# A minibinder for a halobacterial DUF7508 protein, side chain by side chain

The target was a DUF7508 domain-containing protein from Halobacteria: MPLQKPWRDLDRSAVASAPDRPGVYELGDGSGTVLAVDHGVLRDELKTALAYGDGDRVRWTEAHTLEQARELAADHRERLE

The starting design was a 77-residue minibinder: NRPRLFYTEEERARRRMYALRVRLAEARELREAGSPEAAEAYRAELAETLRDMRRAVREFGEEAARRVAELLRDFAQ

This is the structural model for those sequences.
Amino acid sequence: MPLQKPWRDLDRSAVASAPDRPGVYELGDGSGTVLAVDHGVLRDELKTALAYGDGDRVRWTEAHTLEQARELAADHRERLE
Amino acid sequence: NRPRLFYTEEERARRRMYALRVRLAEARELREAGSPEAAEAYRAELAETLRDMRRAVREFGEEAARRVAELLRDFAQ
Repeated sequence: MPLQKPWRDLDRSAVASAPDRPGVYELGDGSGTVLAVDHGVLRDELKTALAYGDGDRVRWTEAHTLEQARELAADHRERLE
Repeated sequence: NRPRLFYTEEERARRRMYALRVRLAEARELREAGSPEAAEAYRAELAETLRDMRRAVREFGEEAARRVAELLRDFAQ
């Protein structure tokens, strides 16, 4: 199941808004189709995604720890099967 | 055809290194532009990229350290 958060454009503003904290994120295309789901320190991951250039939109949710983020992302991915 | 919905740890590390290389290339372009505005943007972008390289080494370990060292060597030329 996709994150229950509104999409926003993946740009420098989104990167600046991303917390320097663990979390789960989704990358999407311009139509809102989920392209990728993963975890990490959100600001780092959004910087990577922006530079890599493989998504138009992004949304995320925070986790308490990087391990929790990994587990949540894995659960989310399993439900998208 | 299907979008990648999940990255392995190896893919996450590879994507991080690619992104760092792109950011160094962008910094090089700012350095070469020659204006005072570009020079300030260059210093800021380079500082941020170097900080992020240290974080990547911490997150991904010794192979990332070797890749970062290679990227910096190439950038210095």

The site on the target combined a strand, running through L35, A36, V37 and D38, with a helix carrying D44, E45, K47, T48, A51 and Y52. The target's D20 and D54 added negative charge, and its R77 and L80 lay beside the strand. The binder placed its N-terminal loop along that strand and brought two helices up to the target's helix.

All structures and outcomes here were computed rather than measured, with each change judged by how a predictive model rated the interface. Every design was made from the baseline, meaning the best design up to that point.

## The first helix and the loop before it

With R15→F, the binder was predicted to hold the target far less tightly. In the binder's first helix, R15 had rested against the target's Y52 and formed a salt bridge with its D54. Phenylalanine could offer a ring to the tyrosine but no charge to the aspartate, which may be why no reliable bound arrangement emerged.

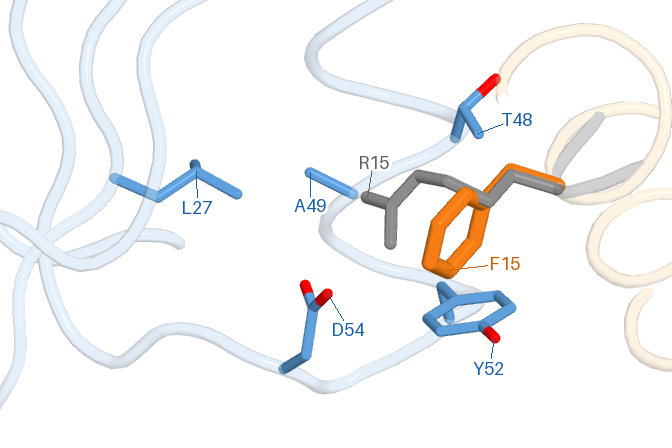
R15→F laid onto the earlier pose, with the old side chain gray, the new one orange and target residues, including Y52 and D54, blue. Here and below, any dashes link polar atoms that lie close in one sampled model; the discussion ignores those that don't recur across predictions.

The expected effect of F6→W with R16→K was that binding got neither stronger nor weaker, so the baseline stayed. Tryptophan leaned on the target's R77 as phenylalanine had, and lysine kept arginine's salt bridge to target E45 and hydrogen bond to T48. Some contacts shifted elsewhere, but both replacements did their predecessors' jobs.

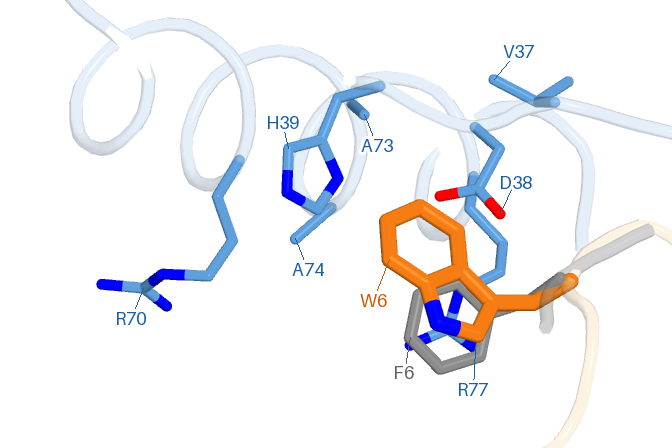
F6→W beside target V37, D38 and R77.

Carrying F6→L and R12→P, the binder formed a far weaker modelled interaction than the baseline and could not be placed with confidence. The changes removed the ring that had met target R77 and the charge that had paired with target E45. Proline may also have distorted the first helix, though neither change can be blamed alone.

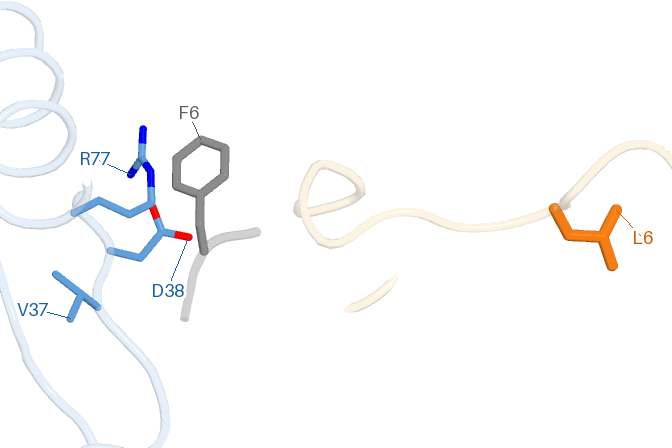
F6→L laid onto the earlier pose, near target V37, D38 and R77.

## The two helices and the target's acidic surface

With R55→E, the binder was predicted to bind far less tightly, and its position on the target became uncertain. R55, in the second helix, had formed salt bridges with the target's D20 and D44. A glutamate between those aspartates would probably turn attraction into repulsion.

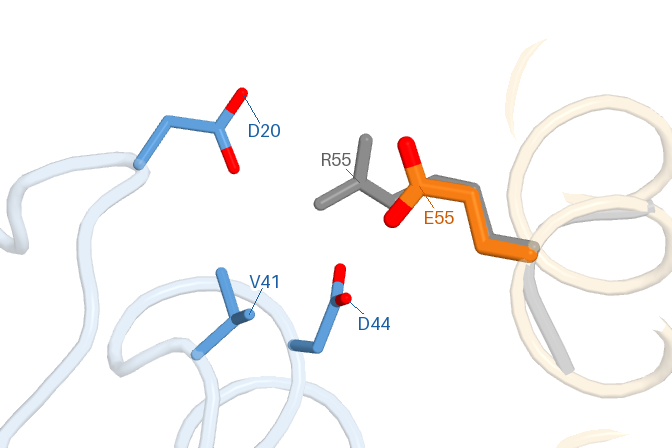
R55→E laid onto the earlier pose, near target D20 and D44.

The computed effect of E9→D with R12→K was roughly neutral, and neither was kept. The binder's E9 had only grazed target H39, and aspartate found no steady partner. Lysine at position 12 traded the salt bridge with target E45 for one with D38, adding a hydrogen bond to the backbone of H39. A positive charge here apparently had more than one acid within reach.

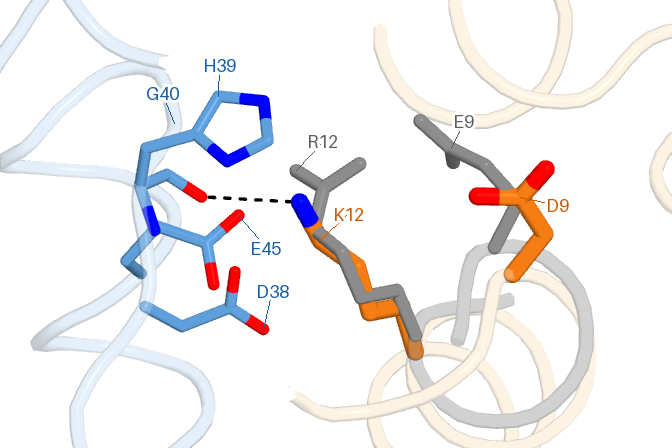
R12→K and E9→D with target D38, H39 and E45.

Carrying R15→N and A19→I, the binder made a far weaker predicted interaction, with no trustworthy placement. Asparagine lacks the reach and charge that had linked R15 to target D54, while isoleucine may have crowded target T48, where the small A19 had fitted. Either could have contributed.

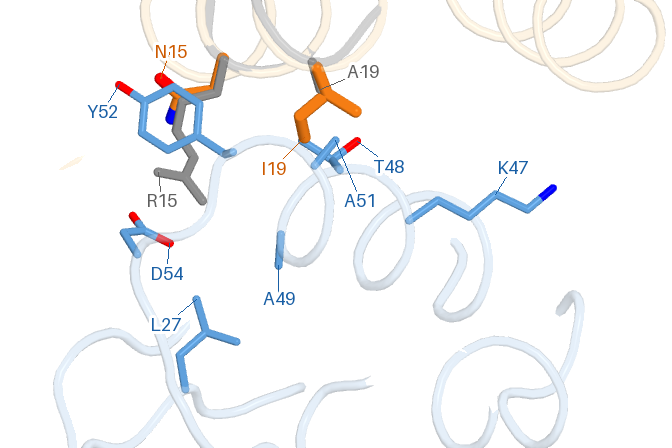
R15→N and A19→I laid onto the earlier pose, near target T48, Y52 and D54.

With R55→Y, modelled binding was again far weaker and the binder's placement unreliable. Tyrosine brings no negative charge, so repulsion could not explain this loss. The simplest reading of both substitutions was that the target's D20 and D44 needed a positive partner.

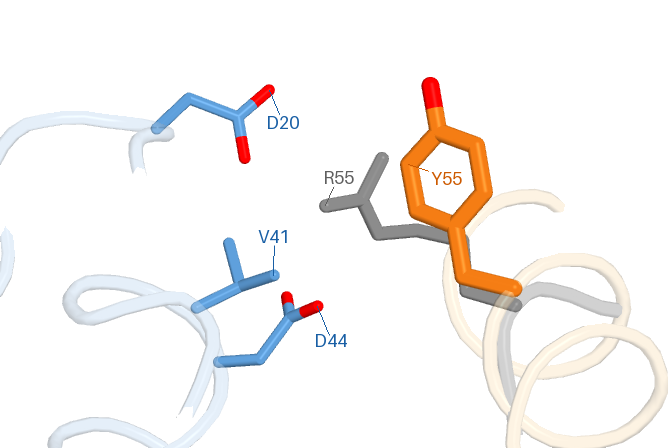
R55→Y with target D20, V41 and D44.

## The loop along the target's strand

The predicted effect of L5→R with F6→W was stronger binding, and this design became the baseline. Position 5 kept its backbone hydrogen bond to target V37 and added one to L35, while the arginine lay against A36 and formed a salt bridge with D54. The larger ring of W6 touched target V37 as well as R77. Tryptophan had already appeared in a neutral pair, which hinted at a role for R5, but neither change was tested alone.

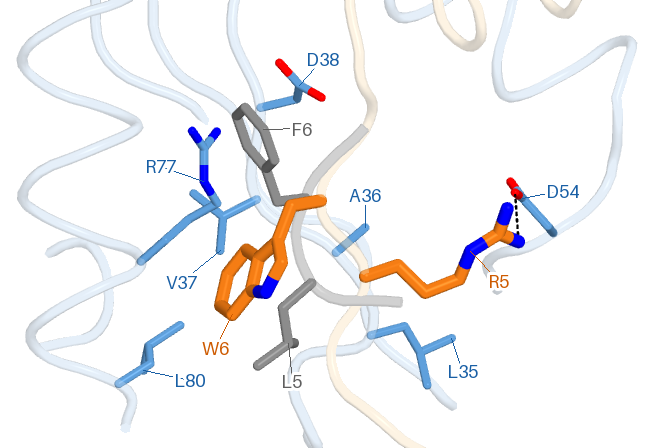
L5→R and F6→W with target L35, A36, V37, D54 and R77.

## Around the target's Y52, D54 and D44

Carrying R15→M, the binder formed a far weaker computed interaction than the new baseline. Methionine still lay against target Y52, but the salt bridge to D54 was gone, as was some packing on the target's D38 and H39. Covering the tyrosine was apparently not enough without the charge.

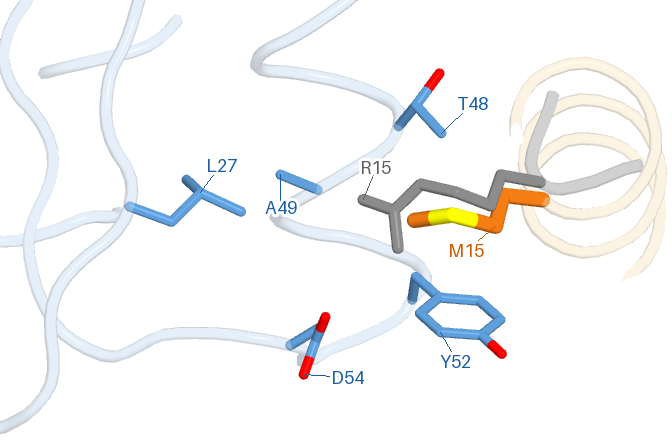
R15→M beside target Y52 and D54.

With Y18→I and R55→N, the binder was predicted to bind far less tightly. Isoleucine preserved contact with target Y52, whereas asparagine only brushed D20 and D44. The binder's R51 picked up a salt bridge to target D20 but also came close to the positive R43 of the target. The result fitted a need for charge at position 55, although losing the ring at 18 may have mattered too.

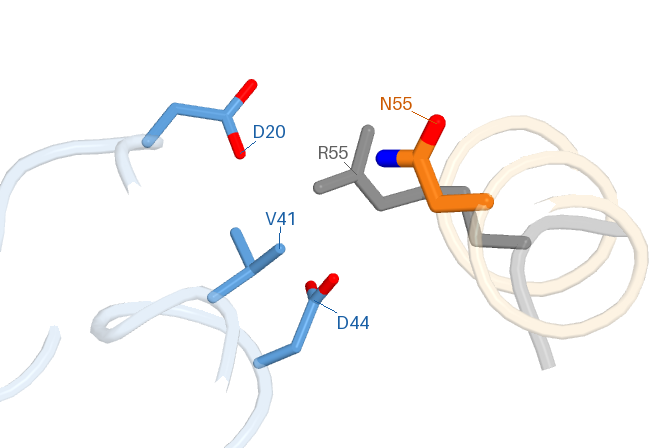
R55→N with target D20, V41 and D44.

The expected effect of Y7→F with E9→G was weaker binding. Phenylalanine kept the contacts with target A36 and D38 and reached L27, but without a hydroxyl it lost the hydrogen bond to D54. Glycine gave up a faint contact with target H39 and, being flexible, may have loosened the start of the binder's first helix.

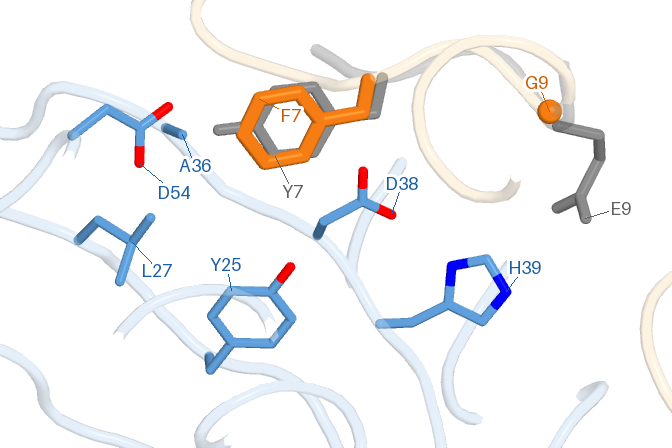
Y7→F and E9→G with target L27, A36, D38, H39 and D54.

Carrying R16→K and R55→E, the binder had a far weaker modelled interaction than the baseline. Lysine again held on to target E45 and T48. Glutamate lost both salt bridges to target D20 and D44 and merely skimmed L66, while the binder's Y7 lost its hold on target D38. Since R55→E had been so costly alone, it was the likelier cause.

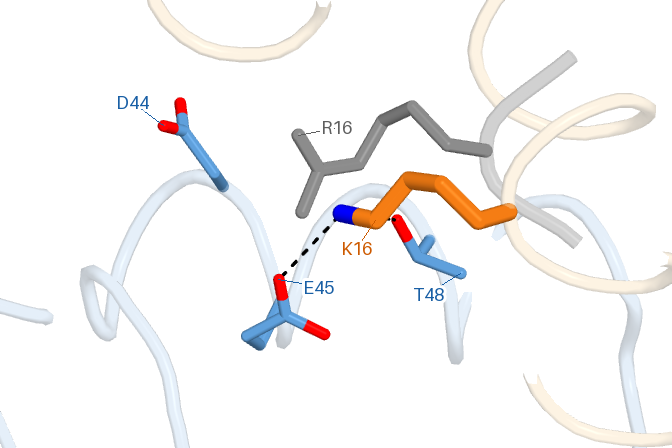
R16→K with target D44, E45 and T48.

## The loop beside the target's V37, R77 and L80

With R4→V, the binder was predicted to bind more tightly, and the change joined the baseline. Arginine had rested only on target L80, whereas valine also nestled against V34, A36 and V37. A compact, branched side chain plausibly suited this nonpolar patch, and valine also favors the extended backbone needed to pair with a strand.

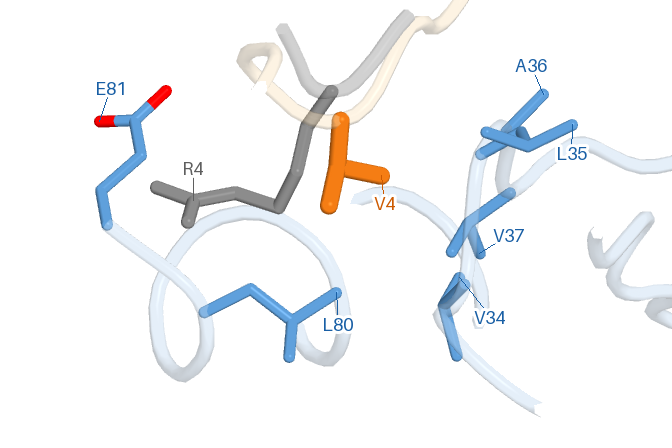
R4→V among target V34, A36, V37 and L80.

The computed effect of R5→I was weaker binding. Isoleucine kept the backbone hydrogen bonds to target L35 and V37 and the packing on A36, so the contacts did not explain the drop. Attraction to the acidic target may have favored arginine, although its salt bridge to D54 was absent from this baseline.

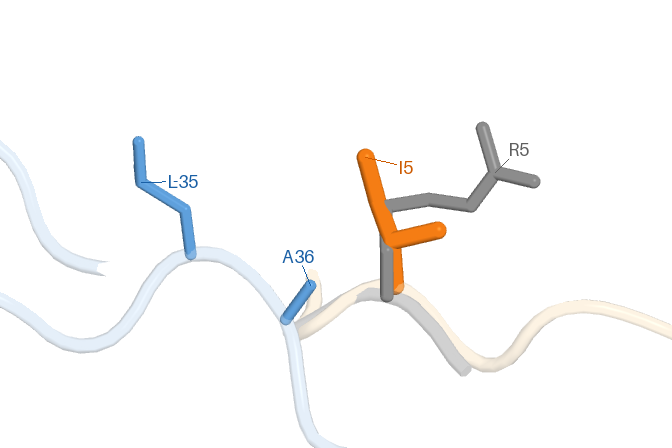
R5→I beside target L35 and A36.

Carrying W6→K and E59→M, the binder formed a weaker predicted interaction than the baseline. Lysine still touched target R77, but it set a positive charge against another where a ring had been. Methionine removed the binder's negative charge near target D44 and E45 without making a lasting contact. Any relief there seemed too small to offset the costs.

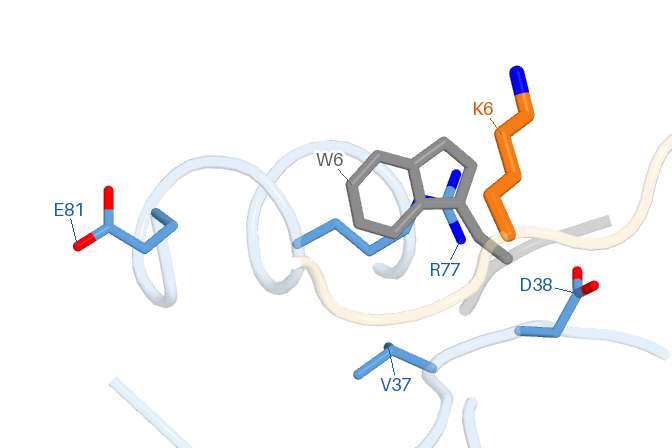
W6→K with target V37, R77 and E81.

## Along the target's helix, from D44 to Y52

With V22→F and R55→Y, predicted binding was far weaker, and no dependable complex emerged. The binder's V22 had lightly touched target A51, where phenylalanine might have been too bulky. But R55→Y, which removes the charge facing target D20 and D44, had caused a large loss alone, so this design said little about position 22.

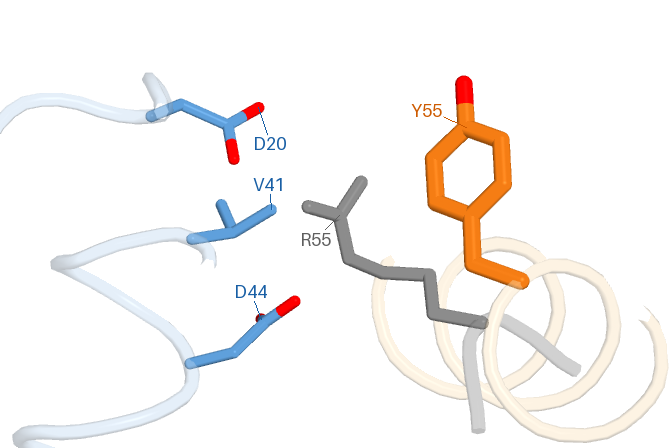
R55→Y near target D20, V41 and D44.

The expected effect of Y7→F with R23→Y was stronger binding, and both changes entered the baseline. The binder's R23 had sat close to the like charge of target K47. Tyrosine instead lay against K47 and A51 and hydrogen-bonded to the K47 backbone. F7 kept its contacts with target A36 and D38 and again lost the hydrogen bond to D54. The new contacts pointed toward Y23 as the source of the gain, though no design isolated it.

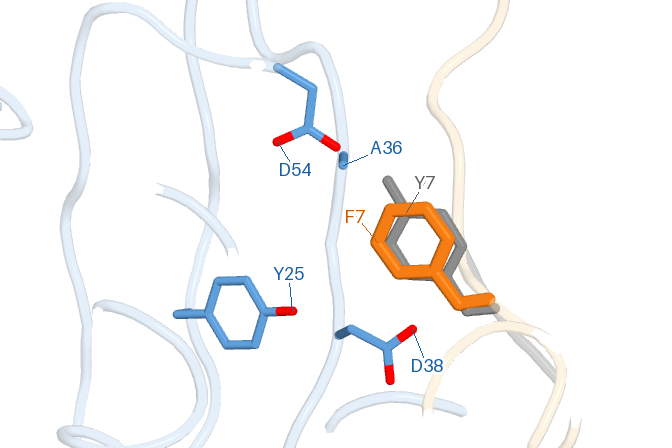
Y7→F with target Y25, A36, D38 and D54.

Carrying R15→I and E26→D, the binder made a weaker modelled interaction than that baseline. Isoleucine stayed on target Y52 but could not pair with D54, and the shorter aspartate lost the salt bridge from E26 to the target's R12. The binder's R5 picked up target D54, which apparently did not compensate, and F7 lost its packing on the strand.

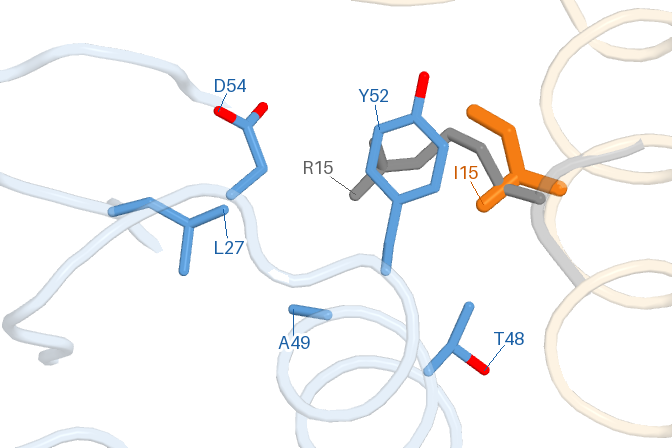
R15→I beside target Y52 and D54.

With V4→L and R15→W, the binder was predicted to bind far less tightly. Leucine kept valine's contacts and added target L35 and R77. Tryptophan covered target Y52 but gave up the salt bridge to D54, which the binder's R5 again took over. The missing charge at position 15 was the likelier problem, though leucine's own effect remained unknown.

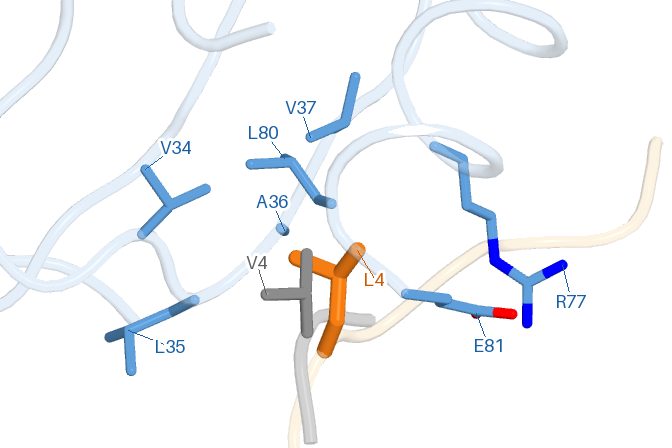
V4→L among target V34, L35, A36, V37, R77 and L80.

## The whole interface

The best design overall carried R4→V, L5→R, F6→W, Y7→F and R23→Y: NRPVRWFTEEERARRRMYALRVYLAEARELREAGSPEAAEAYRAELAETLRDMRRAVREFGEEAARRVAELLRDFAQ

It was predicted to bind far more strongly than the starting design, and its interface was modelled with confidence.

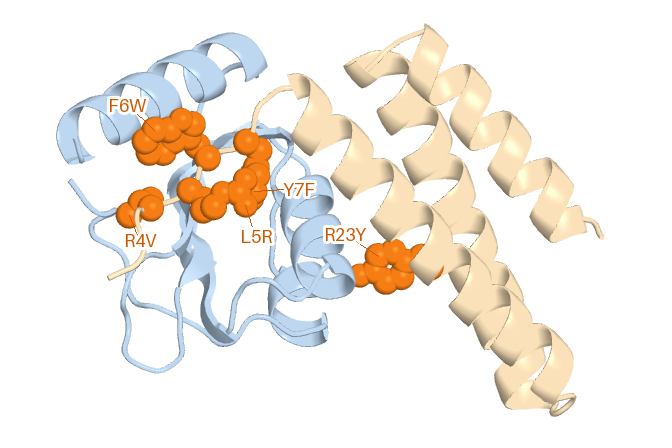
The final complex, with the target pale blue, the binder pale orange and the side chains that differ from the start as orange spheres.

## What this target wants from a binder

Above all, the predictions favored two binder arginines: R15, lying on target Y52 and pairing with D54, and R55, bridging target D20 and D44. Every design that replaced either one fared worse, usually far worse. Binder positions 12 and 16 also supplied positive charge to acidic partners, and each tolerated lysine in a paired change.

Along the target's strand, the predictions favored a loop held by backbone hydrogen bonds, with valine at 4 in the nonpolar patch, arginine over isoleucine at 5, an aromatic ring at 6 against target R77, and another at 7 over target A36 and D38. On the target's helix, the favored design set Y18 against Y52, a small alanine at 19 against T48, and tyrosine at 23 against K47 and A51, while binder E26 reached the target's R12.

The clearest thing to avoid was trading the charge at 15 or 55 for a neutral or acidic side chain, even one that still packed against the target. More tentatively, because these changes came in pairs, the predictions disfavored a positive charge at 6 beside target R77, and proline or glycine early in the binder's first helix.